# Rebuilding an antibody interface against a bacterial immunity protein

The target is an immunity protein from bacteria.

Target sequence: MDFKRAIAVALENAKELLPGAKEFTLEGAIIADSNYEITLSYYLTGANPLELPDENGPGSNLFKLAKIMGTRKEYKIFIVGKTHFEFKGFKAYKEK

Starting binder, an antibody Fv with a heavy chain (H:) and a light chain (L:), each numbered sequentially from its first residue: VH: QVQLQESGPGLVAPSQSLSITCTVSGFSLSDYTVNWVRQPPGKGLEWLGMIDPFGDTEYNSALKSRLSISKDNSKSQVFLKMNSLHTDDTARYYCARTLFNGLGYWGQGTTVTVSS VL: DIVLTQSPASLSASVGETVTITCRASGNINNVLAWYQQKQGKSPQLLVYYASTLLDGVPSRFSGSGSGTQYSLKINSLQPDDFGSYYCQHASPVSTFGGGTKLEIK

Computed backbone of the complex, before any changes:
């Protein structure tokens, strides 16, 4: 129950802070000291890779530009207080 | 473009039940928490309860036995029900959406009078 | 449950003065406190969250401060538009409001 509340708070605040991000996914949830650390992944807005022209077809220059500006998957750890479920911010996700 | 609007019965007899609907636009109820707050005439604000994106609720402990909050995400509606009304429940009832740890967006409220 | 005691209950001040409204919590709330302004006949409006963070668009003459159990809202150089009622709030996720402060311009 407590994790579910913390996840709800993290998602709500992530969407407020990252209005261009899409498809938030829960990647992890742990307790560290007095906080929930909620790891979310999401896609930043840009050219949809599925809508890009064929790499070798007409408009290949546009394809290369759209690929540079394309969708990126990012991860962040969102910090929610354990006592009051207050959103405290986020920090960068680092594997290992 | 975030908007909330309350709709309620206006006048209700004591001992009956109150039902108020909050209709929202500009955001999804699956993404944001909505709170209910009331204000008796000439008095301060009183928090009633909330429903989070997952449908979990919290209530004012003094009123918990008489309150029920629910929602329909597909209709963009949040519902407040209060049973066993007293004249002291006469108030303006607000719904409000969270913005960080505060209530950043409010409806205009609807007045409910509990009287014989 | 946290109880918020707000003082004063009412306050009169002149345009240009500086006023301070206080909110005392019955236990440590770790800066999880918001401030609201409500003008007569209108819905409340959020001014400050996290005790001291001003919502975008709120004039810089408003400031929130405090920690632990003691919190304050300060309004510098009062303007005619600043009169009304002010409320503090703690959310956790059970929420409570202070009793309010009515600010009247002399």
């Amino acid at each position: 129950m407590d994790f579910k509340r913390a996840i709800a708070v993290a998602l709500e605040n992530a969407k407020e802070l990252l209005p261009g991000a899409k498809e938030f996914t829960l990647e992890g949830a742990i307790i560290a000291d007095s906080n929930y650390e909620i790891t979310l992944s999401y896609y930043l807005t840009g050219a949809n890779p599925l809508e890009l022209p064929d790499e070798n077809g007409p408009g290949s220059n546009l394809f290369k530009l759209a690929k540079i500006m394309g969708t990126r998957k990012e991860y962040k750890i969102f910090i929610v207080g354990k006592t009051h479920f207050e959103f405290k911010g986020f920090k960068a996700y680092k594997e290992k | 473009q975030v908007q909330l609007q309350e709709s309620g019965p206006g006048l209700v007899a004591p001992s009956q039940s109150l039902s108020i609907t909050c209709t929202v636009s500009g955001f999804s109820l699956s993404d944001y928490t909505v709170n209910w707050v009331r204000q008796p005439p000439g008095k301060g604000l009183e928090w009633l309860g909330m429903i989070d994106p997952f449908g979990d609720t919290e209530y004012n402990s003094a009123l918990k036995s008489r309150l029920s909050i629910s929602k329909d995400n597909s209709k963009s509606q949040v519902f407040l029900k209060m049973n066993s009304l007293h004249t002291d429940d006469t108030a303006r009832y607000y719904c409000a959406r969270t913005l960080f740890n505060g209530l950043g967006y409010w409806g205009q409220g609807t007045t409910v009078t509990v009287s014989s | 449950d946290i109880v918020l005691t707000q003082s004063p209950a009412s306050l009169s001040a002149s345009v240009g003065e500086t006023v301070t409204i206080t909110c005392r919590a019955s236990g440590n709330i770790n800066n999880v406190l918001a401030w609201y302004q409500q003008k007569q006949g209108k819905s409340p409006q959020l001014l400050v969250y996290y005790a001291s963070t001003l919502l975008d668009g709120v004039p810089s003459r408003f400031s929130g401060s405090g920690s632990g159990t003691q919190y304050s809202l300060k309004i510098n150089s009062l303007q005619p538009d600043d009169f009304g009622s002010y409320y503090c709030q703690h959310a956790s996720p059970v929420s409570t409001f202070g009793g309010g402060t009515k600010l009247e311009i002399k």

Nothing here has been measured in a laboratory: the structures are computed, and each verdict comes from how favorably a structure prediction model rates the interface.

## Step 1: H:Phe54 to tyrosine, H:Phe100 to isoleucine, L:Ser92 to asparagine

This step changes H:phenylalanine 54 to tyrosine in CDR-H2, H:phenylalanine 100 to isoleucine in CDR-H3 and L:serine 92 to asparagine in CDR-L3. So, the triple variant versus the starting design: it is predicted to bind more weakly. H:Phe54 rests against target Lys4, Ile7 and Ala8, and tyrosine loses Ile7. H:Phe100 touches target Glu16 and Leu17, while isoleucine keeps only Leu17. L:Ser92 hydrogen-bonds to target His84, a bond asparagine does not keep. All three sites lose contact, so the blame can't be divided. The starting design remains the incumbent.

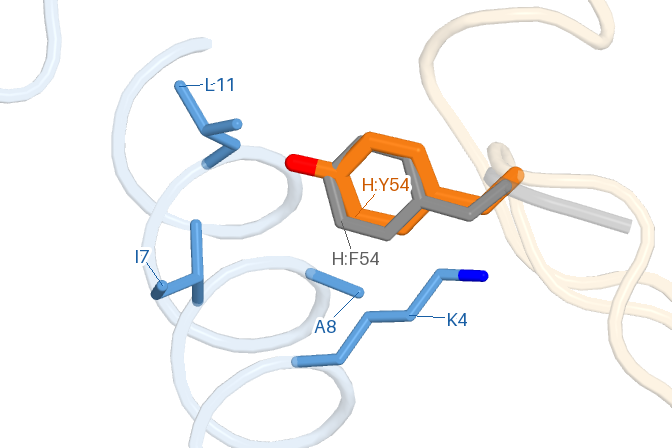
H:Phe54 to tyrosine near target Lys4, Ile7, Ala8 and Leu11, with the old side chain gray, the new one orange and the target's residues blue. Here and below, any dashes link polar atoms that lie close in one sampled model; a bond that most other predictions lack is treated as absent in the text.

## Step 2: H:Asp31 to glycine, L:Ile29 to threonine, L:Val32 to leucine

Here H:aspartate 31 becomes glycine in CDR-H1, while L:isoleucine 29 becomes threonine and L:valine 32 becomes leucine in CDR-L1. Together, the replacements appear strongly detrimental to predicted binding. In the incumbent, H:Asp31 forms a salt bridge with target Lys15, L:Val32 lies against target His84 and Glu86, and L:Ile29 only grazes His84. The model is too unsure of the new complex for its contacts to be read. Glycine cannot supply the lost negative charge, which may contribute, but the three effects are not separated. The incumbent stays.

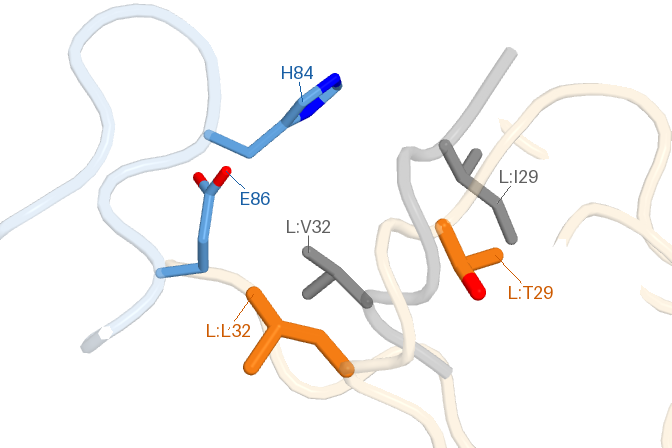
L:Val32 to leucine and L:Ile29 to threonine near target His84 and Glu86.

## Step 3: H:Phe54 to leucine

One replacement this time: H:phenylalanine 54 to leucine, in CDR-H2. The mutant should bind the target less avidly than the incumbent, according to the prediction. Phenylalanine covers target Lys4, Ile7 and Ala8; leucine still reaches Lys4 and Ala8 but not Ile7. Leucine is greasy too, so the likely difference is the size and aromatic character of the ring. Phenylalanine stays.

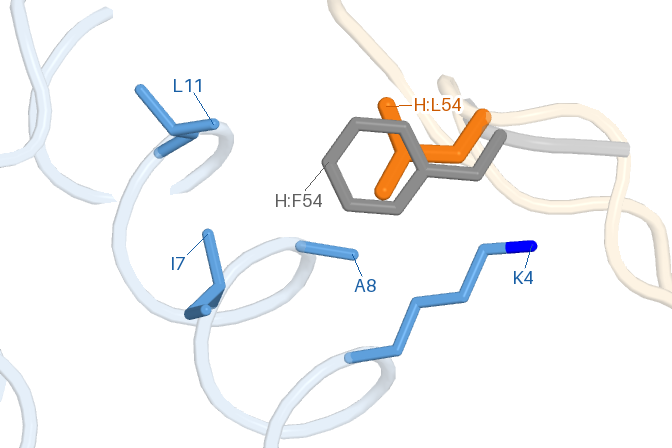
H:Phe54 to leucine near target Lys4, Ile7, Ala8 and Leu11.

## Step 4: H:Pro53 to alanine, H:Glu58 to aspartate, L:Pro93 to glutamine

Three replacements arrive together: H:proline 53 to alanine and H:glutamate 58 to aspartate in CDR-H2, and L:proline 93 to glutamine in CDR-L3. So, this variant versus the incumbent: tighter binding is predicted.

H:Pro53 has only marginal contact with target Ala8 and Glu12, and alanine has no steady contact. Aspartate 58 keeps the salt bridge to target Arg5 but loses the broader contact glutamate made. L:Pro93 touches target Arg5 and Phe85; glutamine keeps Phe85. Elsewhere, H:Asp52 gains contact with target Ala8, and L:Ser92 now hydrogen-bonds to the backbone of target His84. These gains may help, but no single replacement can claim the result. All three carry forward in the new incumbent.

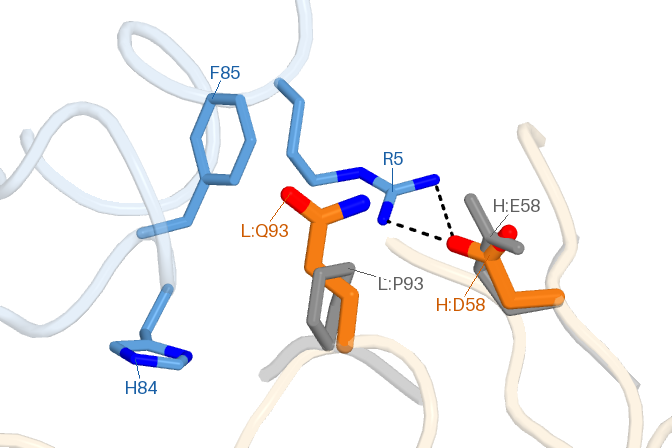
L:Pro93 to glutamine and H:Glu58 to aspartate near target Arg5, His84 and Phe85.

## Step 5: L:Gln93 to tryptophan

The new glutamine is tested next, with L:glutamine 93 to tryptophan in CDR-L3. The replacement appears detrimental to predicted binding. Glutamine touches only target Phe85, whereas tryptophan touches both Phe85 and Arg5. The contact list therefore doesn't explain the loss; tryptophan's bulk may carry a cost that the list doesn't show. Glutamine stays in the incumbent.

## Step 6: L:Ile29 to arginine

In CDR-L1, L:isoleucine 29 is replaced with arginine. The mutant should bind the target far less avidly than the incumbent, by this prediction. Isoleucine only grazes target His84, while arginine makes fuller contact with it. Yet neighboring L:Val32 loses its own His84 contact, even as H:Tyr32 gains contact with target Glu16 and L:Tyr50 gains a hydrogen bond to target Asn13. A long, charged side chain may disturb this edge of the interface more than its new contact repays. Isoleucine stays.

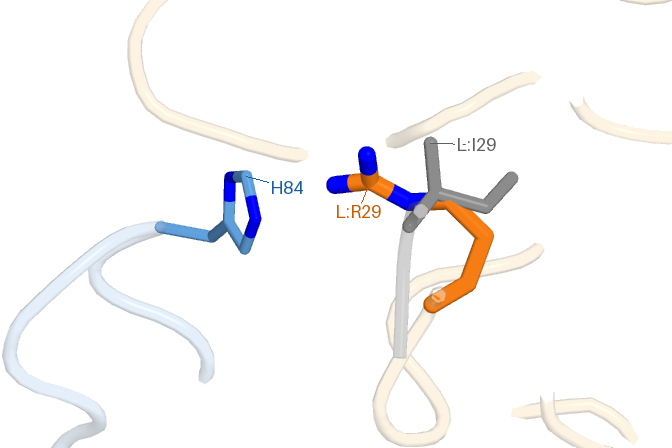
L:Ile29 to arginine near target His84.

## Step 7: L:Ser92 to methionine

Now L:serine 92, in CDR-L3, becomes methionine. So, the methionine variant versus the incumbent: much weaker binding is predicted. Both side chains rest against target His84, but only serine hydrogen-bonds to its backbone. Gains elsewhere, H:Tyr32 against target Glu16 and H:Asn101 against target Phe87, don't rescue the prediction. The likely reason is that methionine, being nonpolar, cannot replace serine's hydrogen bond. Serine stays.

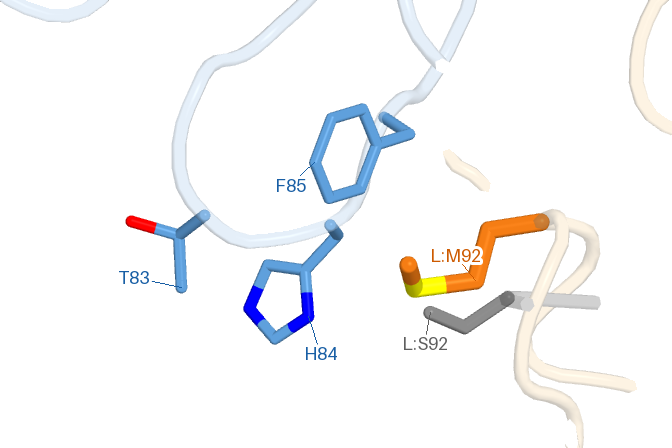
L:Ser92 to methionine near target Thr83, His84 and Phe85.

## Step 8: H:Phe54 to leucine, on the new incumbent

The replacement from step 3, H:phenylalanine 54 to leucine, is repeated in the changed background. It appears strongly detrimental to predicted binding. Phenylalanine now touches target Leu11 as well as Lys4, Ile7 and Ala8. Leucine again keeps only Lys4 and Ala8, so there is more to lose than before. That fits the idea that the larger aromatic ring matters here. The incumbent is unchanged.

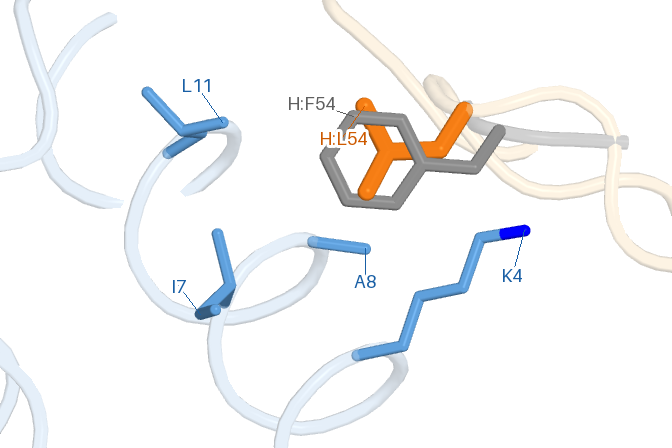
H:Phe54 to leucine, in the step 4 background, near target Lys4, Ile7, Ala8 and Leu11.

## Step 9: H:Asp31 to glycine, H:Tyr32 to phenylalanine, L:Ser92 to isoleucine

This step combines H:aspartate 31 to glycine and H:tyrosine 32 to phenylalanine, both in CDR-H1, with L:serine 92 to isoleucine in CDR-L3. The triple mutant should bind the target less avidly than the incumbent, the model predicts.

Glycine loses aspartate's salt bridge to target Lys15. Phenylalanine keeps tyrosine's contact with target Glu12 and adds Lys15, but loses the hydrogen bond to target Glu16. Isoleucine still touches target His84 without serine's bond to its backbone, and L:His90 loses contact with His84 too. H:Asn101 gains target Glu86 and Phe87. The lost polar links plausibly outweigh these gains, though their shares are unknown. The incumbent stays.

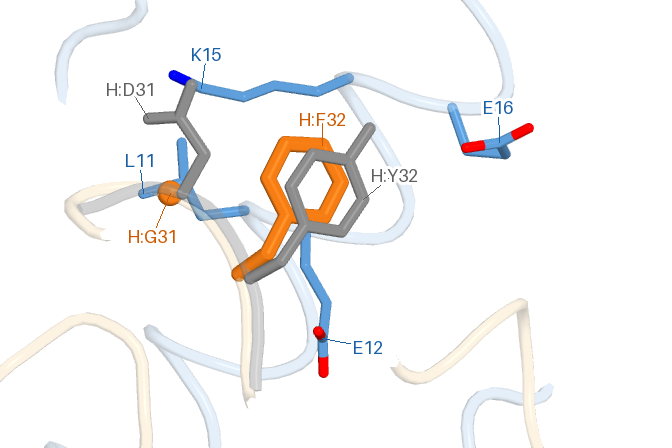
H:Tyr32 to phenylalanine and H:Asp31 to glycine near target Leu11, Glu12, Lys15 and Glu16.

## Step 10: H:Arg97 to tyrosine

In CDR-H3, H:arginine 97 is changed to tyrosine. So, the tyrosine variant versus the incumbent: binding is predicted to be much weaker. Arginine forms a salt bridge with target Glu16. With tyrosine, the model no longer places the partners confidently, so no replacement contact can be described. Tyrosine lacks arginine's positive charge, which probably matters beside an acidic residue. Arginine stays.

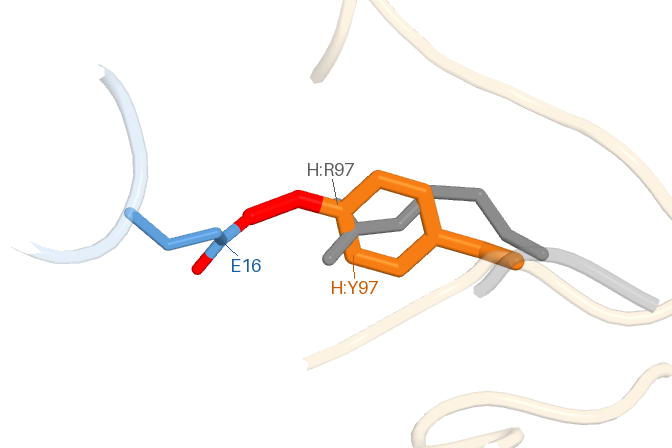
H:Arg97 to tyrosine near target Glu16.

## Step 11: H:Phe54 to isoleucine, L:Asn30 to glutamine, L:Ser92 to valine

The next set is H:phenylalanine 54 to isoleucine in CDR-H2, L:asparagine 30 to glutamine in CDR-L1 and L:serine 92 to valine in CDR-L3. Together they appear highly detrimental to predicted binding.

Isoleucine touches target Lys4 and Arg5, giving up Ile7, Ala8 and Leu11. Glutamine exchanges a faint contact with target His84 for faint ones with Glu86 and Lys88. Valine touches His84 but loses serine's hydrogen bond. H:Met50, H:Asp52 and H:Asp56 also lose contacts with target Arg5, Ala8 and Lys4, respectively. H:Tyr32 gains Glu16, H:Asn101 gains Glu86, and L:Gln93 gains a hydrogen bond to Arg5. The reduced coverage around position 54 is a plausible contributor, not an isolated cause. The incumbent stays.

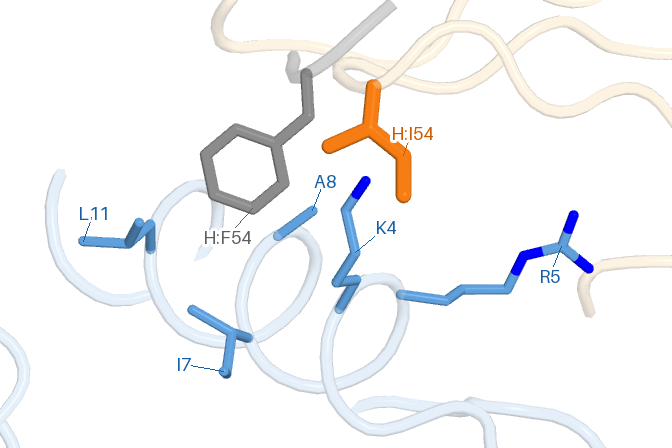
H:Phe54 to isoleucine near target Lys4, Arg5, Ile7, Ala8 and Leu11.

## Step 12: H:Tyr32 to arginine, H:Thr33 to asparagine, H:Asp52 to tryptophan

Three heavy-chain residues change: H:tyrosine 32 to arginine and H:threonine 33 to asparagine in CDR-H1, and H:aspartate 52 to tryptophan in CDR-H2. The resulting mutant should bind the target far less avidly than the incumbent, on this prediction.

Arginine keeps contact with target Glu12 and turns tyrosine's hydrogen bond to target Glu16 into a salt bridge. Asparagine, however, loses both of threonine's hydrogen bonds to Glu12, one from its backbone. Tryptophan touches target Arg5, Ala8 and Val9 but has no charge to keep aspartate's salt bridge to Arg5. Around it, H:Met50 loses Arg5, H:Phe54 trades Ile7 for Arg5, and H:Asp56 trades contact with Lys4 for a salt bridge to Arg5. H:Asn101 gains a hydrogen bond to the backbone of target Phe85. The damage cannot be assigned to one replacement, and none is kept.

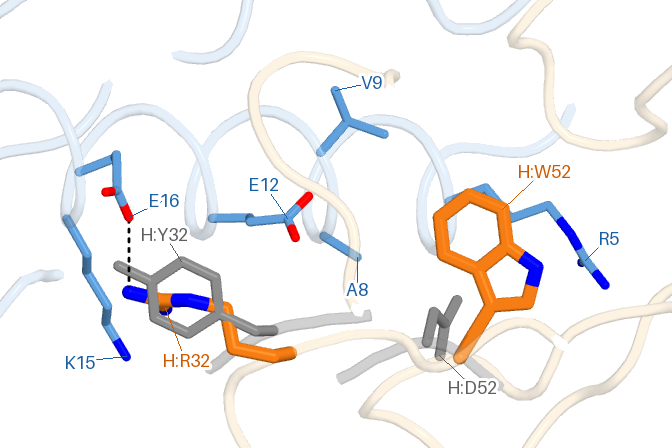
H:Tyr32 to arginine and H:Asp52 to tryptophan near target Arg5, Ala8, Val9, Glu12, Lys15 and Glu16.

## Step 13: H:Met50 to tyrosine, H:Thr98 to glutamine, H:Asn101 to threonine

This trio changes H:methionine 50 to tyrosine in CDR-H2, plus H:threonine 98 to glutamine and H:asparagine 101 to threonine in CDR-H3. So, the trio versus the incumbent: much weaker binding is predicted. In the incumbent, H:Met50 touches target Arg5, H:Thr98 hydrogen-bonds to target Glu12, and H:Asn101 hydrogen-bonds to the backbone of target Phe87. The new arrangement is too uncertain to interpret, so neither a mechanism nor a main culprit can be named. All three original residues stay.

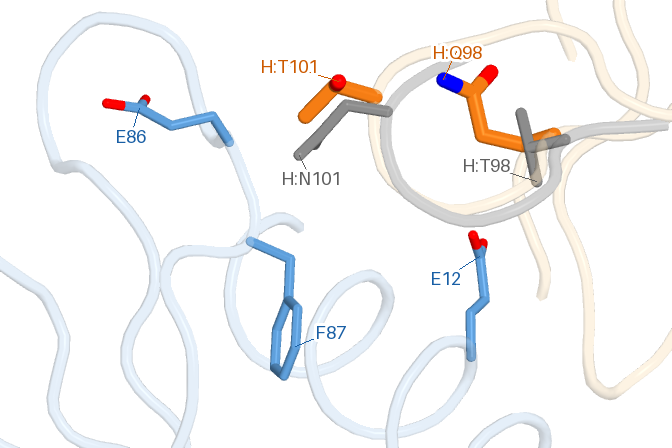
H:Asn101 to threonine and H:Thr98 to glutamine near target Glu12, Glu86 and Phe87.

## Step 14: L:Asn28 to isoleucine

In CDR-L1, L:asparagine 28 becomes isoleucine. The replacement appears inconsequential for predicted binding. Both residues lie at the margin, with only faint contact to target His84. With so little interaction at stake, the change from polar to greasy probably has little to act on. Asparagine stays.

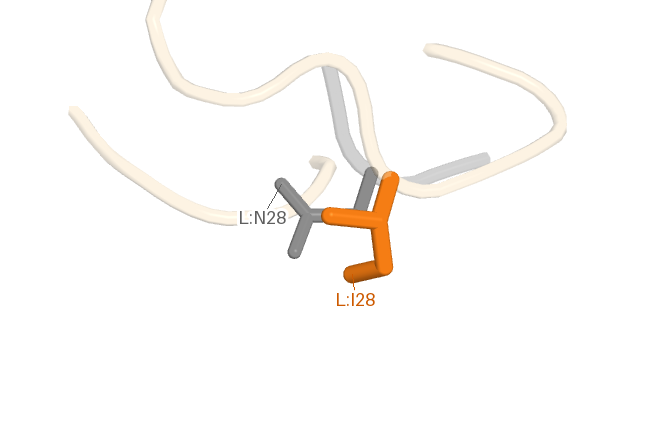
L:Asn28 to isoleucine, with no target residue close enough to be drawn.

## Step 15: H:Tyr32 to arginine, H:Asp52 to glutamine, L:Gln93 to leucine

This set joins H:tyrosine 32 to arginine in CDR-H1, H:aspartate 52 to glutamine in CDR-H2 and L:glutamine 93 to leucine in CDR-L3. The mutant should bind the target more avidly than the incumbent, the model predicts.

Arginine again exchanges a hydrogen bond to target Glu16 for a salt bridge, keeping contact with Glu12. Glutamine gives up aspartate's salt bridge to target Arg5 and contact with Ala8, but its side chain hydrogen-bonds to Arg5's backbone. Leucine touches target Arg5 and Phe85, where the former glutamine reached only Phe85. H:Met50 loses Arg5. Arginine's charge suits the acidic Glu16, but the gain belongs to the set. All three replacements enter the new incumbent.

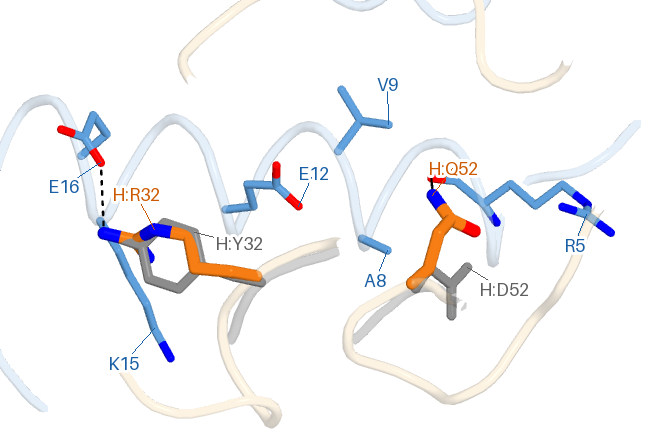
H:Tyr32 to arginine and H:Asp52 to glutamine near target Arg5, Ala8, Val9, Glu12, Lys15 and Glu16.

## Step 16: L:Ile29 to valine

Back in CDR-L1, L:isoleucine 29 is changed to valine. So, the valine variant versus the incumbent: they are predicted to bind about the same. Both side chains only skim target His84. H:Asp56 also comes near target Asp2, a pairing of like charges, without a visible penalty overall. Valine is slightly smaller but equally greasy, which plausibly explains the small effect. Isoleucine stays.

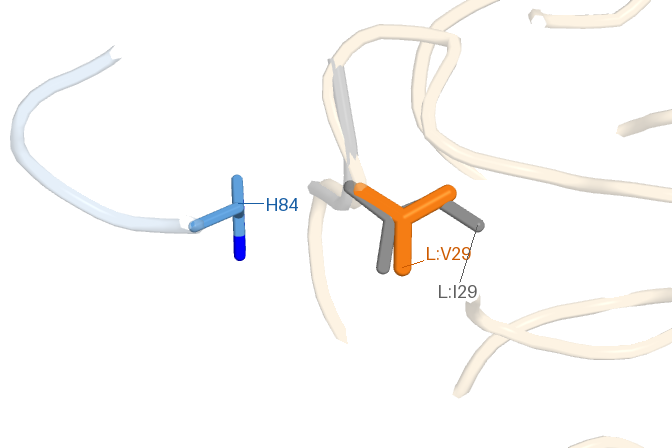
L:Ile29 to valine near target His84.

## Step 17: H:Phe54 to glutamate, L:Asn28 to leucine, L:Ile29 to leucine

Here H:phenylalanine 54 becomes glutamate in CDR-H2, while L:asparagine 28 and L:isoleucine 29 both become leucine in CDR-L1. Together, the replacements appear highly detrimental to predicted binding. Glutamate touches only target Ala8, losing phenylalanine's contacts with Lys4, Ile7 and Leu11, and H:Asp56 loses contact with Lys4. L:Leu28 gains a hydrogen bond from its backbone to target His84; L:Leu29 still only skims that residue. A charged side chain is a poor substitute for an aromatic one beside Ile7 and Leu11, a likely contributor though not an isolated one. The incumbent stays.

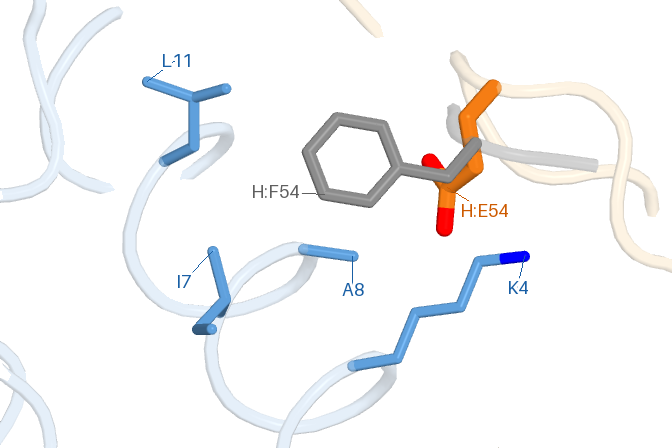
H:Phe54 to glutamate near target Lys4, Ile7, Ala8 and Leu11.

## Step 18: H:Ala53 to leucine

Finally, H:alanine 53 in CDR-H2 becomes leucine. The mutant should bind the target more avidly than the incumbent, according to the prediction. Alanine has no steady contact with the target, whereas leucine reaches target Leu11 and Glu12. H:Arg32 shifts its contact from Glu12 to Glu16. Leucine's larger greasy side chain plausibly gains from meeting Leu11. This single replacement is carried forward.

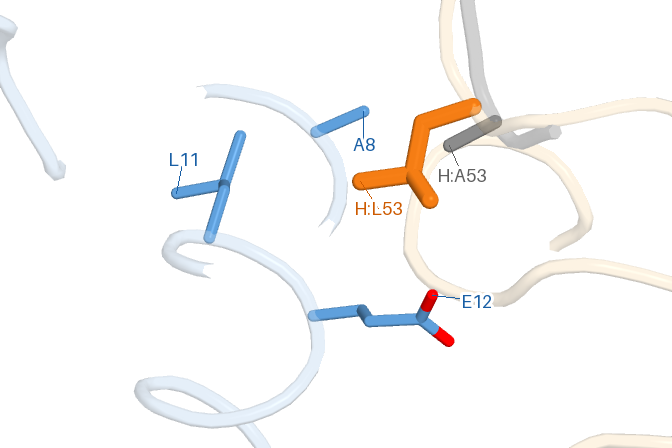
H:Ala53 to leucine near target Ala8, Leu11 and Glu12.

## The final design

The step 18 design is the overall best, with a confidently modelled interface and a large predicted improvement over the start. It carries H:Arg32, H:Gln52, H:Leu53, H:Asp58 and L:Leu93.

Final binder sequence: VH: QVQLQESGPGLVAPSQSLSITCTVSGFSLSDRTVNWVRQPPGKGLEWLGMIQLFGDTDYNSALKSRLSISKDNSKSQVFLKMNSLHTDDTARYYCARTLFNGLGYWGQGTTVTVSS VL: DIVLTQSPASLSASVGETVTITCRASGNINNVLAWYQQKQGKSPQLLVYYASTLLDGVPSRFSGSGSGTQYSLKINSLQPDDFGSYYCQHASLVSTFGGGTKLEIK

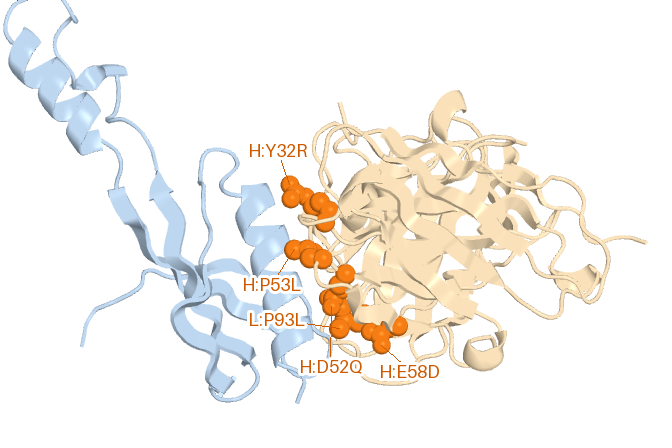
The whole final complex, with the target pale blue, the binder pale orange and the side chains that differ from the start shown as orange spheres.

## What this target wants from a binder

The predictions favor a greasy, aromatic anchor at H:54, set against target Lys4, Ile7, Ala8 and Leu11. Phenylalanine is the best residue tried. Leucine loses twice on its own; tyrosine, isoleucine and glutamate each appear only in losing sets. Next door, H:53 favors leucine over alanine, adding contact with Leu11 and Glu12.

Around this anchor, charge should be matched. H:Arg97 faces target Glu16, and its replacement with tyrosine is costly. Arginine at H:32 can also pair with Glu16, but it appears in one losing set and one winning set, so its own value is unresolved. H:Asp31 pairs with Lys15, and both sets that replace it with glycine lose. Aspartate at H:58 retains a salt bridge to Arg5, while glutamine at H:52 offers a hydrogen bond to Arg5's backbone; each arrives in a winning set, without separate proof.

On the light chain, the predictions favor keeping serine at L:92, where it can hydrogen-bond to His84's backbone. Methionine loses alone, and asparagine, isoleucine and valine lose in company. At L:93, leucine belongs to a winning set, while tryptophan loses alone despite touching the same target residues. L:28 tolerates isoleucine and L:29 tolerates valine, but arginine at L:29 is best avoided.

H:Thr33, H:Met50, H:Thr98 and H:Asn101 are safest left alone until tested singly: each was changed only within a losing set.